# Shaping a minibinder for a Streptomyces response regulator

The target is a response regulator transcription factor from Streptomyces, or possibly one domain of it.

Target sequence: MRAGGSKTEQRDSLDGASPPGLKMLTEREREVLLLLADGPDNRTLARDLGIAERTVRAHLASINHKLGVQSRLQAGLLAVRHRMELSPE

Starting binder: MSLRKRRIFSEKEIKNEFKKIFRKHKEEVKRALEKLKKIEDEDKALGLLMIIIHKADPSAFGIYLMEQAVERYDGKELLKMFEEALNQ

Modelled complex:
């Protein structure tokens, strides 16, 4: 694996491994993050996941903390870049 | 994604499961909870509670339990439930 040259704080540039925070996500957080790549609002996320909007917001806060990002846009960009690792199938 | 129709846990059952989850992590959880008391943002507080559960129980069970709890209790109530679970 080669250096990514990325501006994000979460990139591991040499060994091809995902950012460390990505490995710390729960299965539910991985589902949320993968859906973020498509750009939905929290209402849509809640409906798709079968949970309350306040629960979605809690998951997003956990994701942002673990990934060291401050916005769902930043989290969504990571989701796009690491889609293969996030996808269960 | 699977349907989220699961057994509904009572408050007593939730507290008992938290106690089991925290059994080998009491001091670590206690320290994390002290930091949480200073957080005013409800979403951030709930997110940190989910992180605490997942560190203590890496399986999917703890998070499914938390999803039920978050629907019924706010961050202050959940913080209290965590504290009660730590005090045997």
């Amino acid at each position: 694996m080669r250096a990514g040259g990325s501006k994000t704080e979460q990139r591991d540039s040499l060994d091809g491994a995902s950012p460390p925070g990505l490995k710390m996500l729960t299965e539910r957080e991985r589902e949320v993050l993968l859906l973020l790549a498509d750009g939905p609002d929290n209402r849509t996320l809640a409906r798709d996941l079968g949970i309350a909007e306040r629960t979605v917001r809690a998951h997003l806060a956990s994701i942002n903390h673990k990934l060291g990002v401050q916005s769902r846009l930043q989290a969504g960009l990571l989701a796009v870049r690491h889609r293969m690792e996030l996808s269960p199938e | 994604m699977s349907l989220r129709k699961r057994r509904i846990f009572s408050e007593k059952e939730i507290k008992n499961e938290f106690k089991k989850i925290f059994r080998k992590h009491k001091e670590e959880v206690k320290r994390a909870l002290e930091k949480l008391k200073k957080i005013e943002d409800e979403d951030k507080a709930l997110g940190l509670l989910m992180i605490i559960i997942h560190k203590a129980d890496p399986s999917a069970f703890g998070i499914y339990l938390m999803e039920q709890a978050v629907e019924r209790y706010d961050g202050k109530e959940l913080l209290k439930m965590f504290e009660e679970a730590l005090n045997q």

None of these binders has been made or assayed, so every structure and every effect on binding is a prediction.

## Helices 3 and 4 against the target

Q: What does Ile63Asp, in binder helix 4, do to the starting design?

A: It is predicted to improve binding, and this variant becomes the current lead. Isoleucine only rests against target Thr26, whereas aspartate also hydrogen-bonds to it and touches target Arg28. A small acid plausibly suits this hydroxyl and the nearby positive charge. Elsewhere, binder Glu71 gains a hydrogen bond to the backbone of target Ala52, and binder Arg4 no longer sits near the like-charged Arg28.

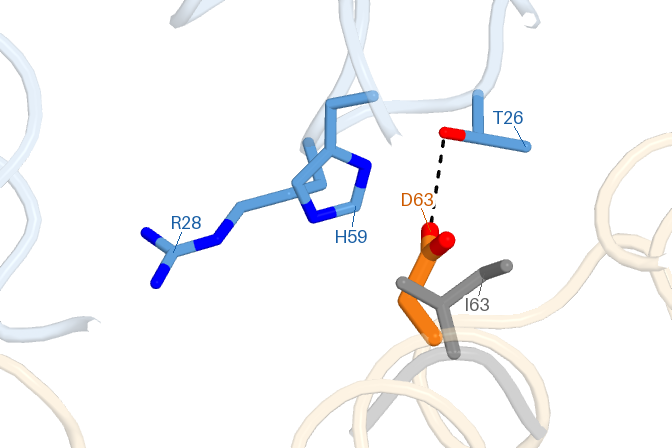
Ile63Asp beside target Thr26, Arg28 and His59, with the old side chain gray, the new one orange and target residues blue. Here and below, any dashes link polar atoms that lie close in one sampled model; the text follows the consensus of the predictions, so the two can differ.

Q: How does Val70Trp, farther along helix 4, fare?

A: Predicted affinity is far lower. Valine lies against target Arg54 and Thr55, with a backbone hydrogen bond to Arg54. With tryptophan the binder cannot be placed reliably, perhaps because the rings need too much room.

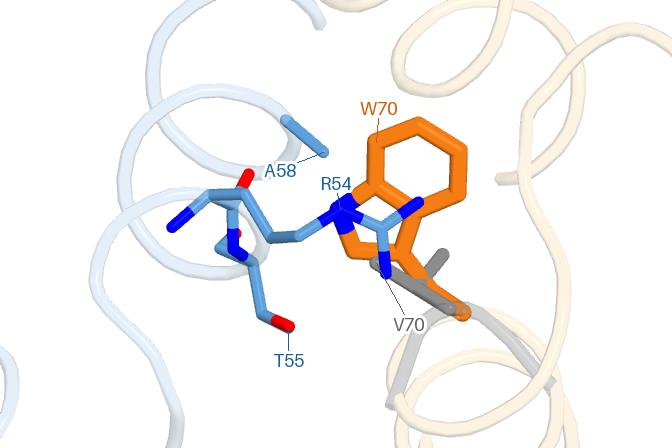
Val70Trp with target Arg54, Thr55 and Ala58.

Q: What about His54Asp in helix 3?

A: It is predicted to be tolerated, ranking about the same, so the current lead keeps histidine. Both side chains touch target Thr26, and a hydrogen bond to target Lys66 becomes a salt bridge. One polar link seems to substitute for the other.

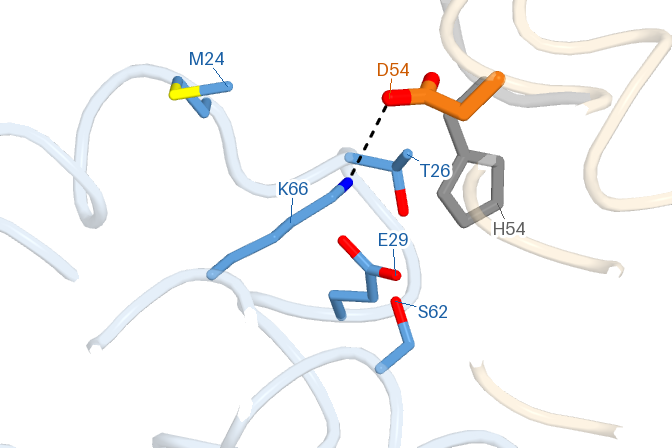
His54Asp with target Thr26, Glu29 and Lys66.

Q: What happens when Glu67Lys reverses a charge in helix 4?

A: The variant ranks far lower. Glutamate forms a salt bridge with target Arg28, hydrogen-bonds to target His59 and touches target Thr55. Lysine yields no dependable complex, probably because it replaces attraction to Arg28 with repulsion.

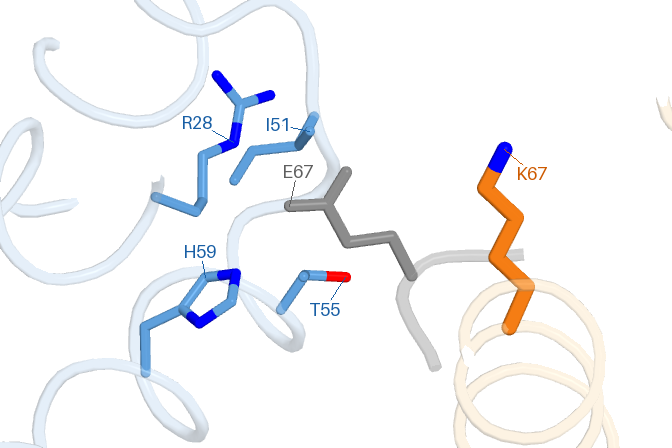
Glu67Lys with target Arg28, Thr55 and His59.

## Helix 3 and the binder's loops

Q: How do Leu46Ser and Gly47Leu in helix 3 combine with Tyr73Trp in a loop?

A: They are predicted to impair binding severely. In the current lead, Leu46 meets target Ala58, Gly47 grazes target Ala58, Ala61 and Ser62, and Tyr73 has a backbone hydrogen bond with target Arg54. The variant's placement is uncertain, and this result alone cannot assign blame.

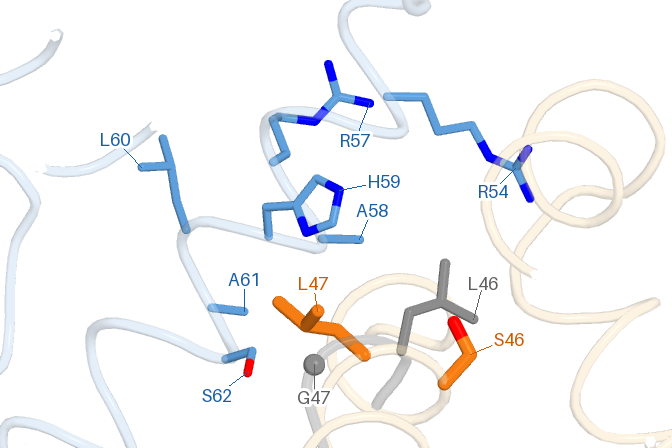
Gly47Leu and Leu46Ser overlaid on the earlier pose, near target Ala58, Ala61 and Ser62.

Q: What does Gly47Leu do alone?

A: It is predicted to be highly damaging, enough to account for the previous result. Again no reliable complex emerges. Having no side chain, glycine probably lets helix 3 approach target Ala58, Ala61 and Ser62 more closely than leucine allows.

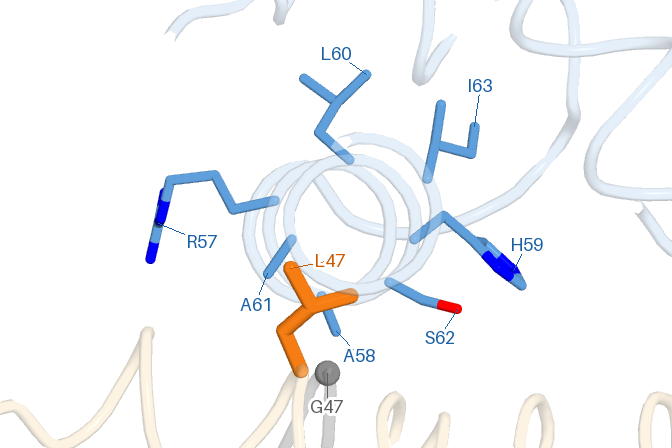
Gly47Leu overlaid on the earlier pose, facing target Ala58, Ala61 and Ser62.

Q: Where does the loop change Asp74Arg rank?

A: It ranks lower. Either residue only brushes target Arg54, though arginine brings a like charge near it. Binder Glu42 loses its salt bridge to Arg54, and binder Asp63 loses its hydrogen bond to target Thr26 and its contact with target Arg28. These losses may outweigh new contacts from binder Tyr64 and Glu71.

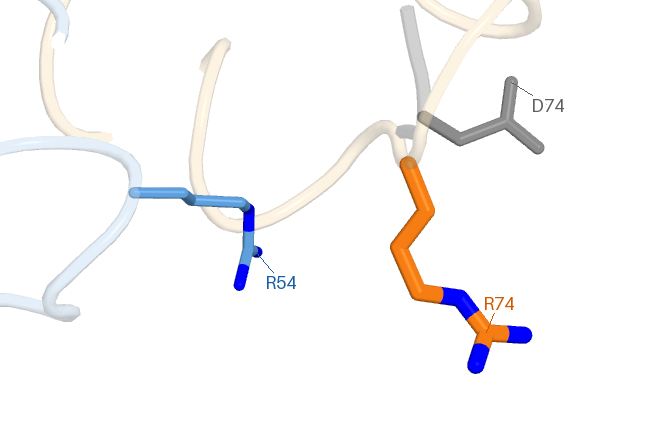
Asp74Arg beside target Arg54.

Q: What follows from Arg6Ala in a loop, Glu42Asn in helix 3 and Glu71Trp in helix 4?

A: Predicted affinity is much lower, and the binder has no well-defined position. The changes remove a like charge near target Arg28, but also the acids that pair with target Arg54 and the backbone of target Ala52. Their separate effects are unknown.

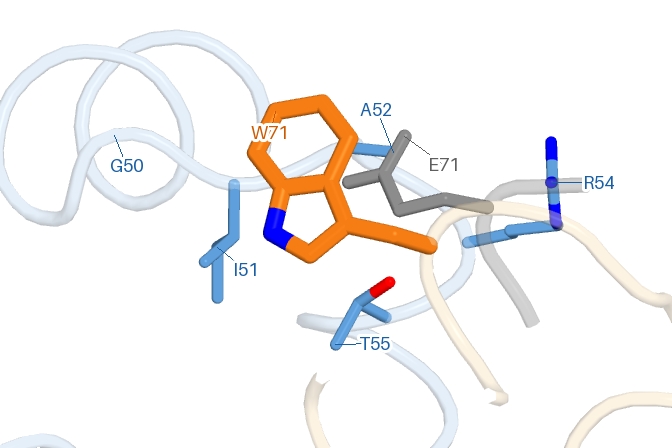
Glu71Trp with target Ile51, Ala52 and Arg54.

Q: How does helix 3 respond to Leu46Tyr?

A: Predicted affinity is far higher, making this the current lead. Tyrosine sits against target Ala58, as leucine does. Binder Glu67 gains contact with target Ile51, and binder Glu71 trades its bond to target Ala52 for a backbone hydrogen bond with target Arg54, which loses its links to binder Glu42 and Tyr73. The broad ring may cover the small alanine better, but the contacts do not explain so large a gain.

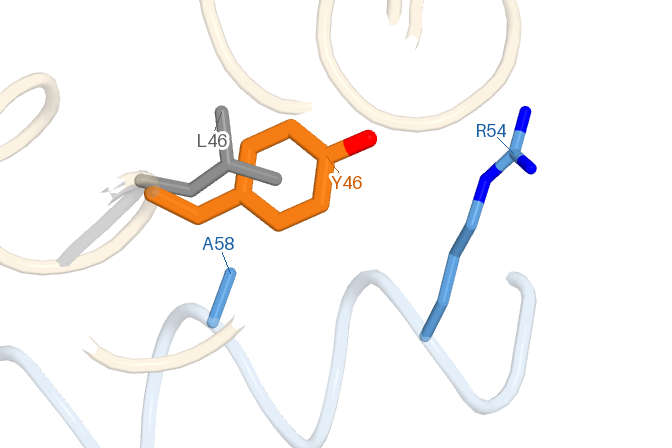
Leu46Tyr with target Arg54 and Ala58.

Q: What is the effect of Gly47Met in helix 3 with Asp63Asn and Glu67Asp in helix 4?

A: The variant ranks much lower and lacks a trustworthy bound structure. It adds bulk facing target Ala58, neutralizes the acid at target Thr26 and shortens the one reaching target Arg28 and His59. Methionine may crowd the site as leucine seems to, but no change is isolated here.

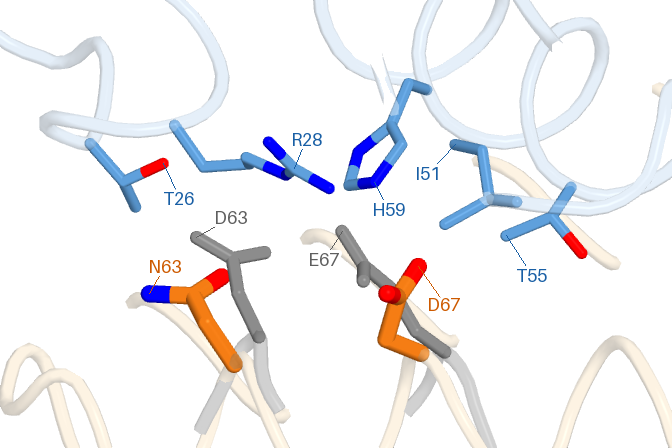
Glu67Asp and Asp63Asn overlaid on the earlier pose, near target Thr26, Arg28 and His59.

Q: What comes of Arg6Gly in a loop, Lys44Ile in helix 3 and Gly75Ala in helix 5?

A: Together they are predicted to be advantageous, and all three enter the current lead. Binder positions 6 and 75 make no consistent target contact before or after, and position 44 only skims target Ala61. The contacts leave the gain unexplained. Alanine might stabilize helix 5, but no single change can be credited.

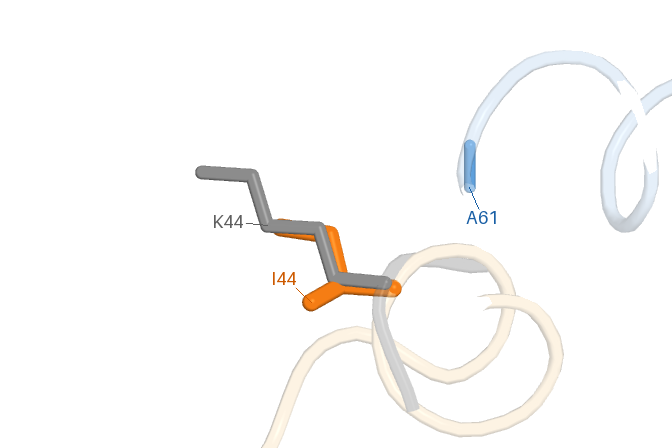
Lys44Ile beside target Ala61.

## Polar links and packing along helices 3 and 4

Q: How do His54Ile in helix 3 and Asp63Ser and Glu71Tyr in helix 4 fare together?

A: They are predicted to impair binding greatly, with no convincing docked arrangement. In the current lead, His54 hydrogen-bonds to target Glu29 and Lys66, Asp63 bonds to target Thr26, and Glu71 has a backbone bond with target Arg54. Isoleucine cannot replace histidine's hydrogen bonds, which may be part of the cost.

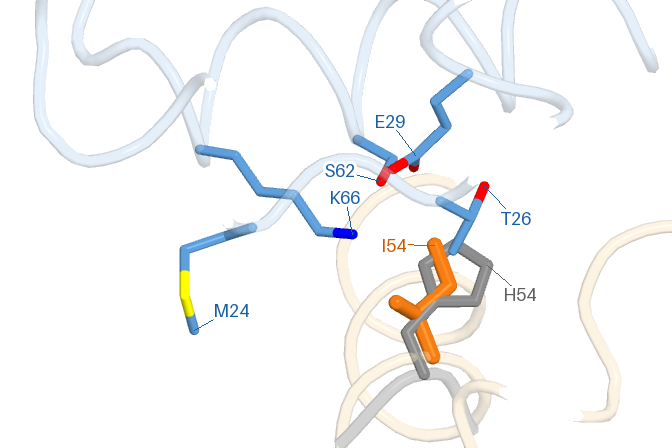
His54Ile overlaid on the earlier pose, near target Thr26, Glu29 and Lys66.

Q: What does Asp43Ile do in helix 3?

A: Predicted affinity falls sharply. Aspartate lies against target Arg57 and forms a salt bridge with it. Isoleucine offers the arginine no countercharge, a likely reason the binder's position becomes uncertain.

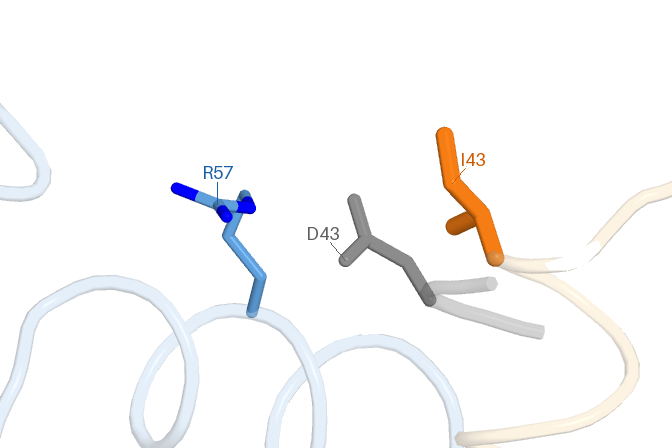
Asp43Ile overlaid on the earlier pose, beside target Arg57.

Q: Where does Ile51Tyr in helix 3 rank when joined by Glu67Asp and Val70Leu in helix 4?

A: The variant ranks far lower. Binder Ile51 nestles against target Ser62, His65 and Lys66, whereas tyrosine makes no lasting contact. Binder Asp67 keeps the bonds to target Arg28 and His59 but no longer packs against His59. Likewise, binder Leu70 keeps the backbone bond with target Arg54 but loses packing there. Poorer fit at several sites may be responsible.

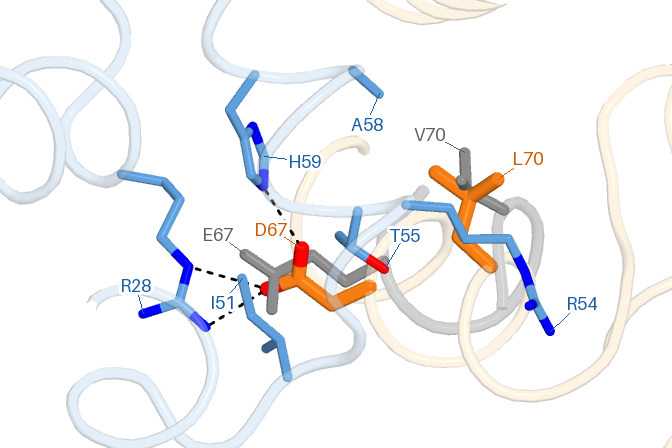
Glu67Asp and Val70Leu with target Arg28, Arg54, Thr55 and His59.

Q: What about Gly47Ser and Ile51Trp in helix 3, plus Tyr73Gln in a loop?

A: This set is predicted to be very damaging, and its binding geometry is unresolved. Binder Tyr73 only grazes target Arg54, so crowding along target Ala58 to Lys66 from the two larger side chains seems the likelier cause, though it is not isolated.

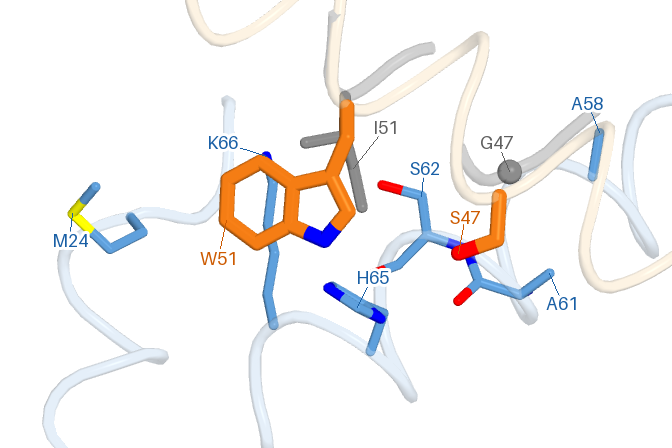
Ile51Trp and Gly47Ser overlaid on the earlier pose, near target Ala58, Ser62, His65 and Lys66.

Q: What results from Tyr46Leu and Ile51Thr in helix 3 with Asp63Ala in helix 4?

A: Predicted affinity is much lower. Binder Leu46 still meets target Ala58. Binder Thr51 hydrogen-bonds to target Ser62 and touches target His65 but loses target Lys66, while binder Ala63 drops the hydrogen bond to target Thr26. The variant gives up Tyr46 and Asp63, each favored on its own earlier, so threonine need not be the cause.

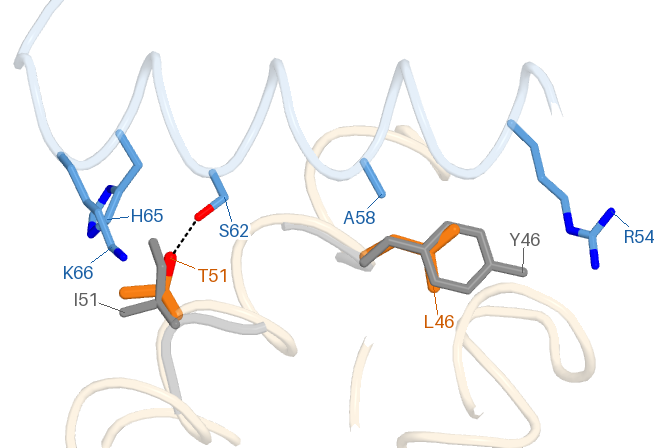
Ile51Thr and Tyr46Leu with target Ala58, Ser62, His65 and Lys66.

Q: How does Glu67Leu, in helix 4, compare with the current lead?

A: It ranks far lower and cannot be docked with confidence. Leucine could in principle lie against target Ile51 and Thr55, but it cannot reproduce glutamate's salt bridge to target Arg28 or hydrogen bond to target His59.

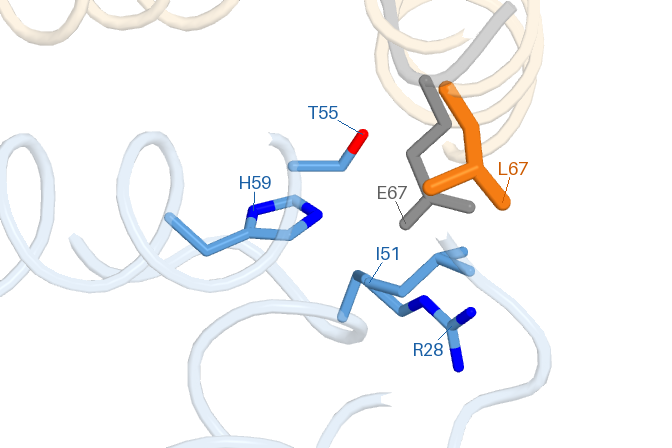
Glu67Leu with target Arg28, Ile51, Thr55 and His59.

Q: And Glu67Arg at the same site?

A: It is predicted to impair binding heavily, again without a reliable complex. Arginine is long and polar, but puts a positive charge where glutamate pairs with target Arg28. Taken with lysine and leucine, this suggests that the site needs an acid.

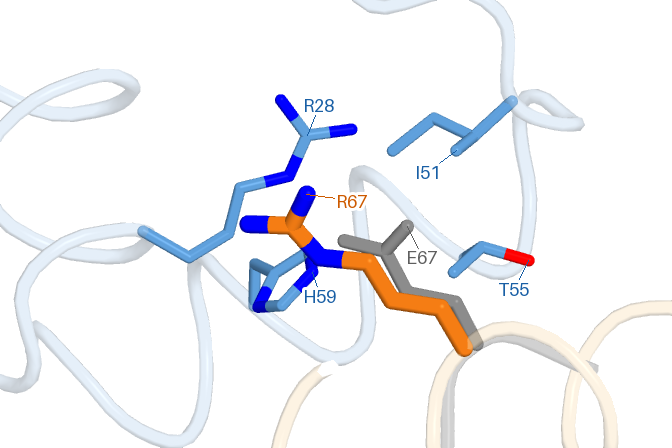
Glu67Arg with target Arg28, Thr55 and His59.

## The whole interface

The best design carries Arg6Gly, Lys44Ile, Leu46Tyr, Ile63Asp and Gly75Ala, and its predicted affinity is far higher than that of the starting binder.

Final binder: MSLRKGRIFSEKEIKNEFKKIFRKHKEEVKRALEKLKKIEDEDIAYGLLMIIIHKADPSAFGDYLMEQAVERYDAKELLKMFEEALNQ

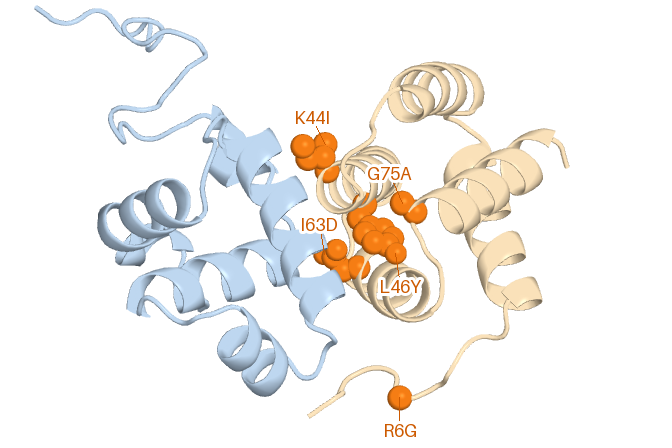
The final complex, with the target pale blue, the binder pale orange and side chains that differ from the start as orange spheres.

The predictions favor acids facing the target's arginines: binder Asp43 at Arg57, Glu67 at Arg28 and His59, and Asp63 at Thr26 beside Arg28. Binder position 54 accepts histidine or aspartate, both polar partners for target Lys66.

For packing, they favor tyrosine over leucine at binder position 46, over target Ala58, with glycine next door at 47. Binder Val70 is best kept against target Arg54 and Thr55, and binder Ile51 against target Ser62, His65 and Lys66. The evidence for Ile51 comes only from combined changes, as does that for binder Gly6, Ile44 and Ala75.

The predictions argue against bulk at binder positions 47 and 70, positive charge at 67 and 74, and hydrophobic replacements for the acids at 43 and 67.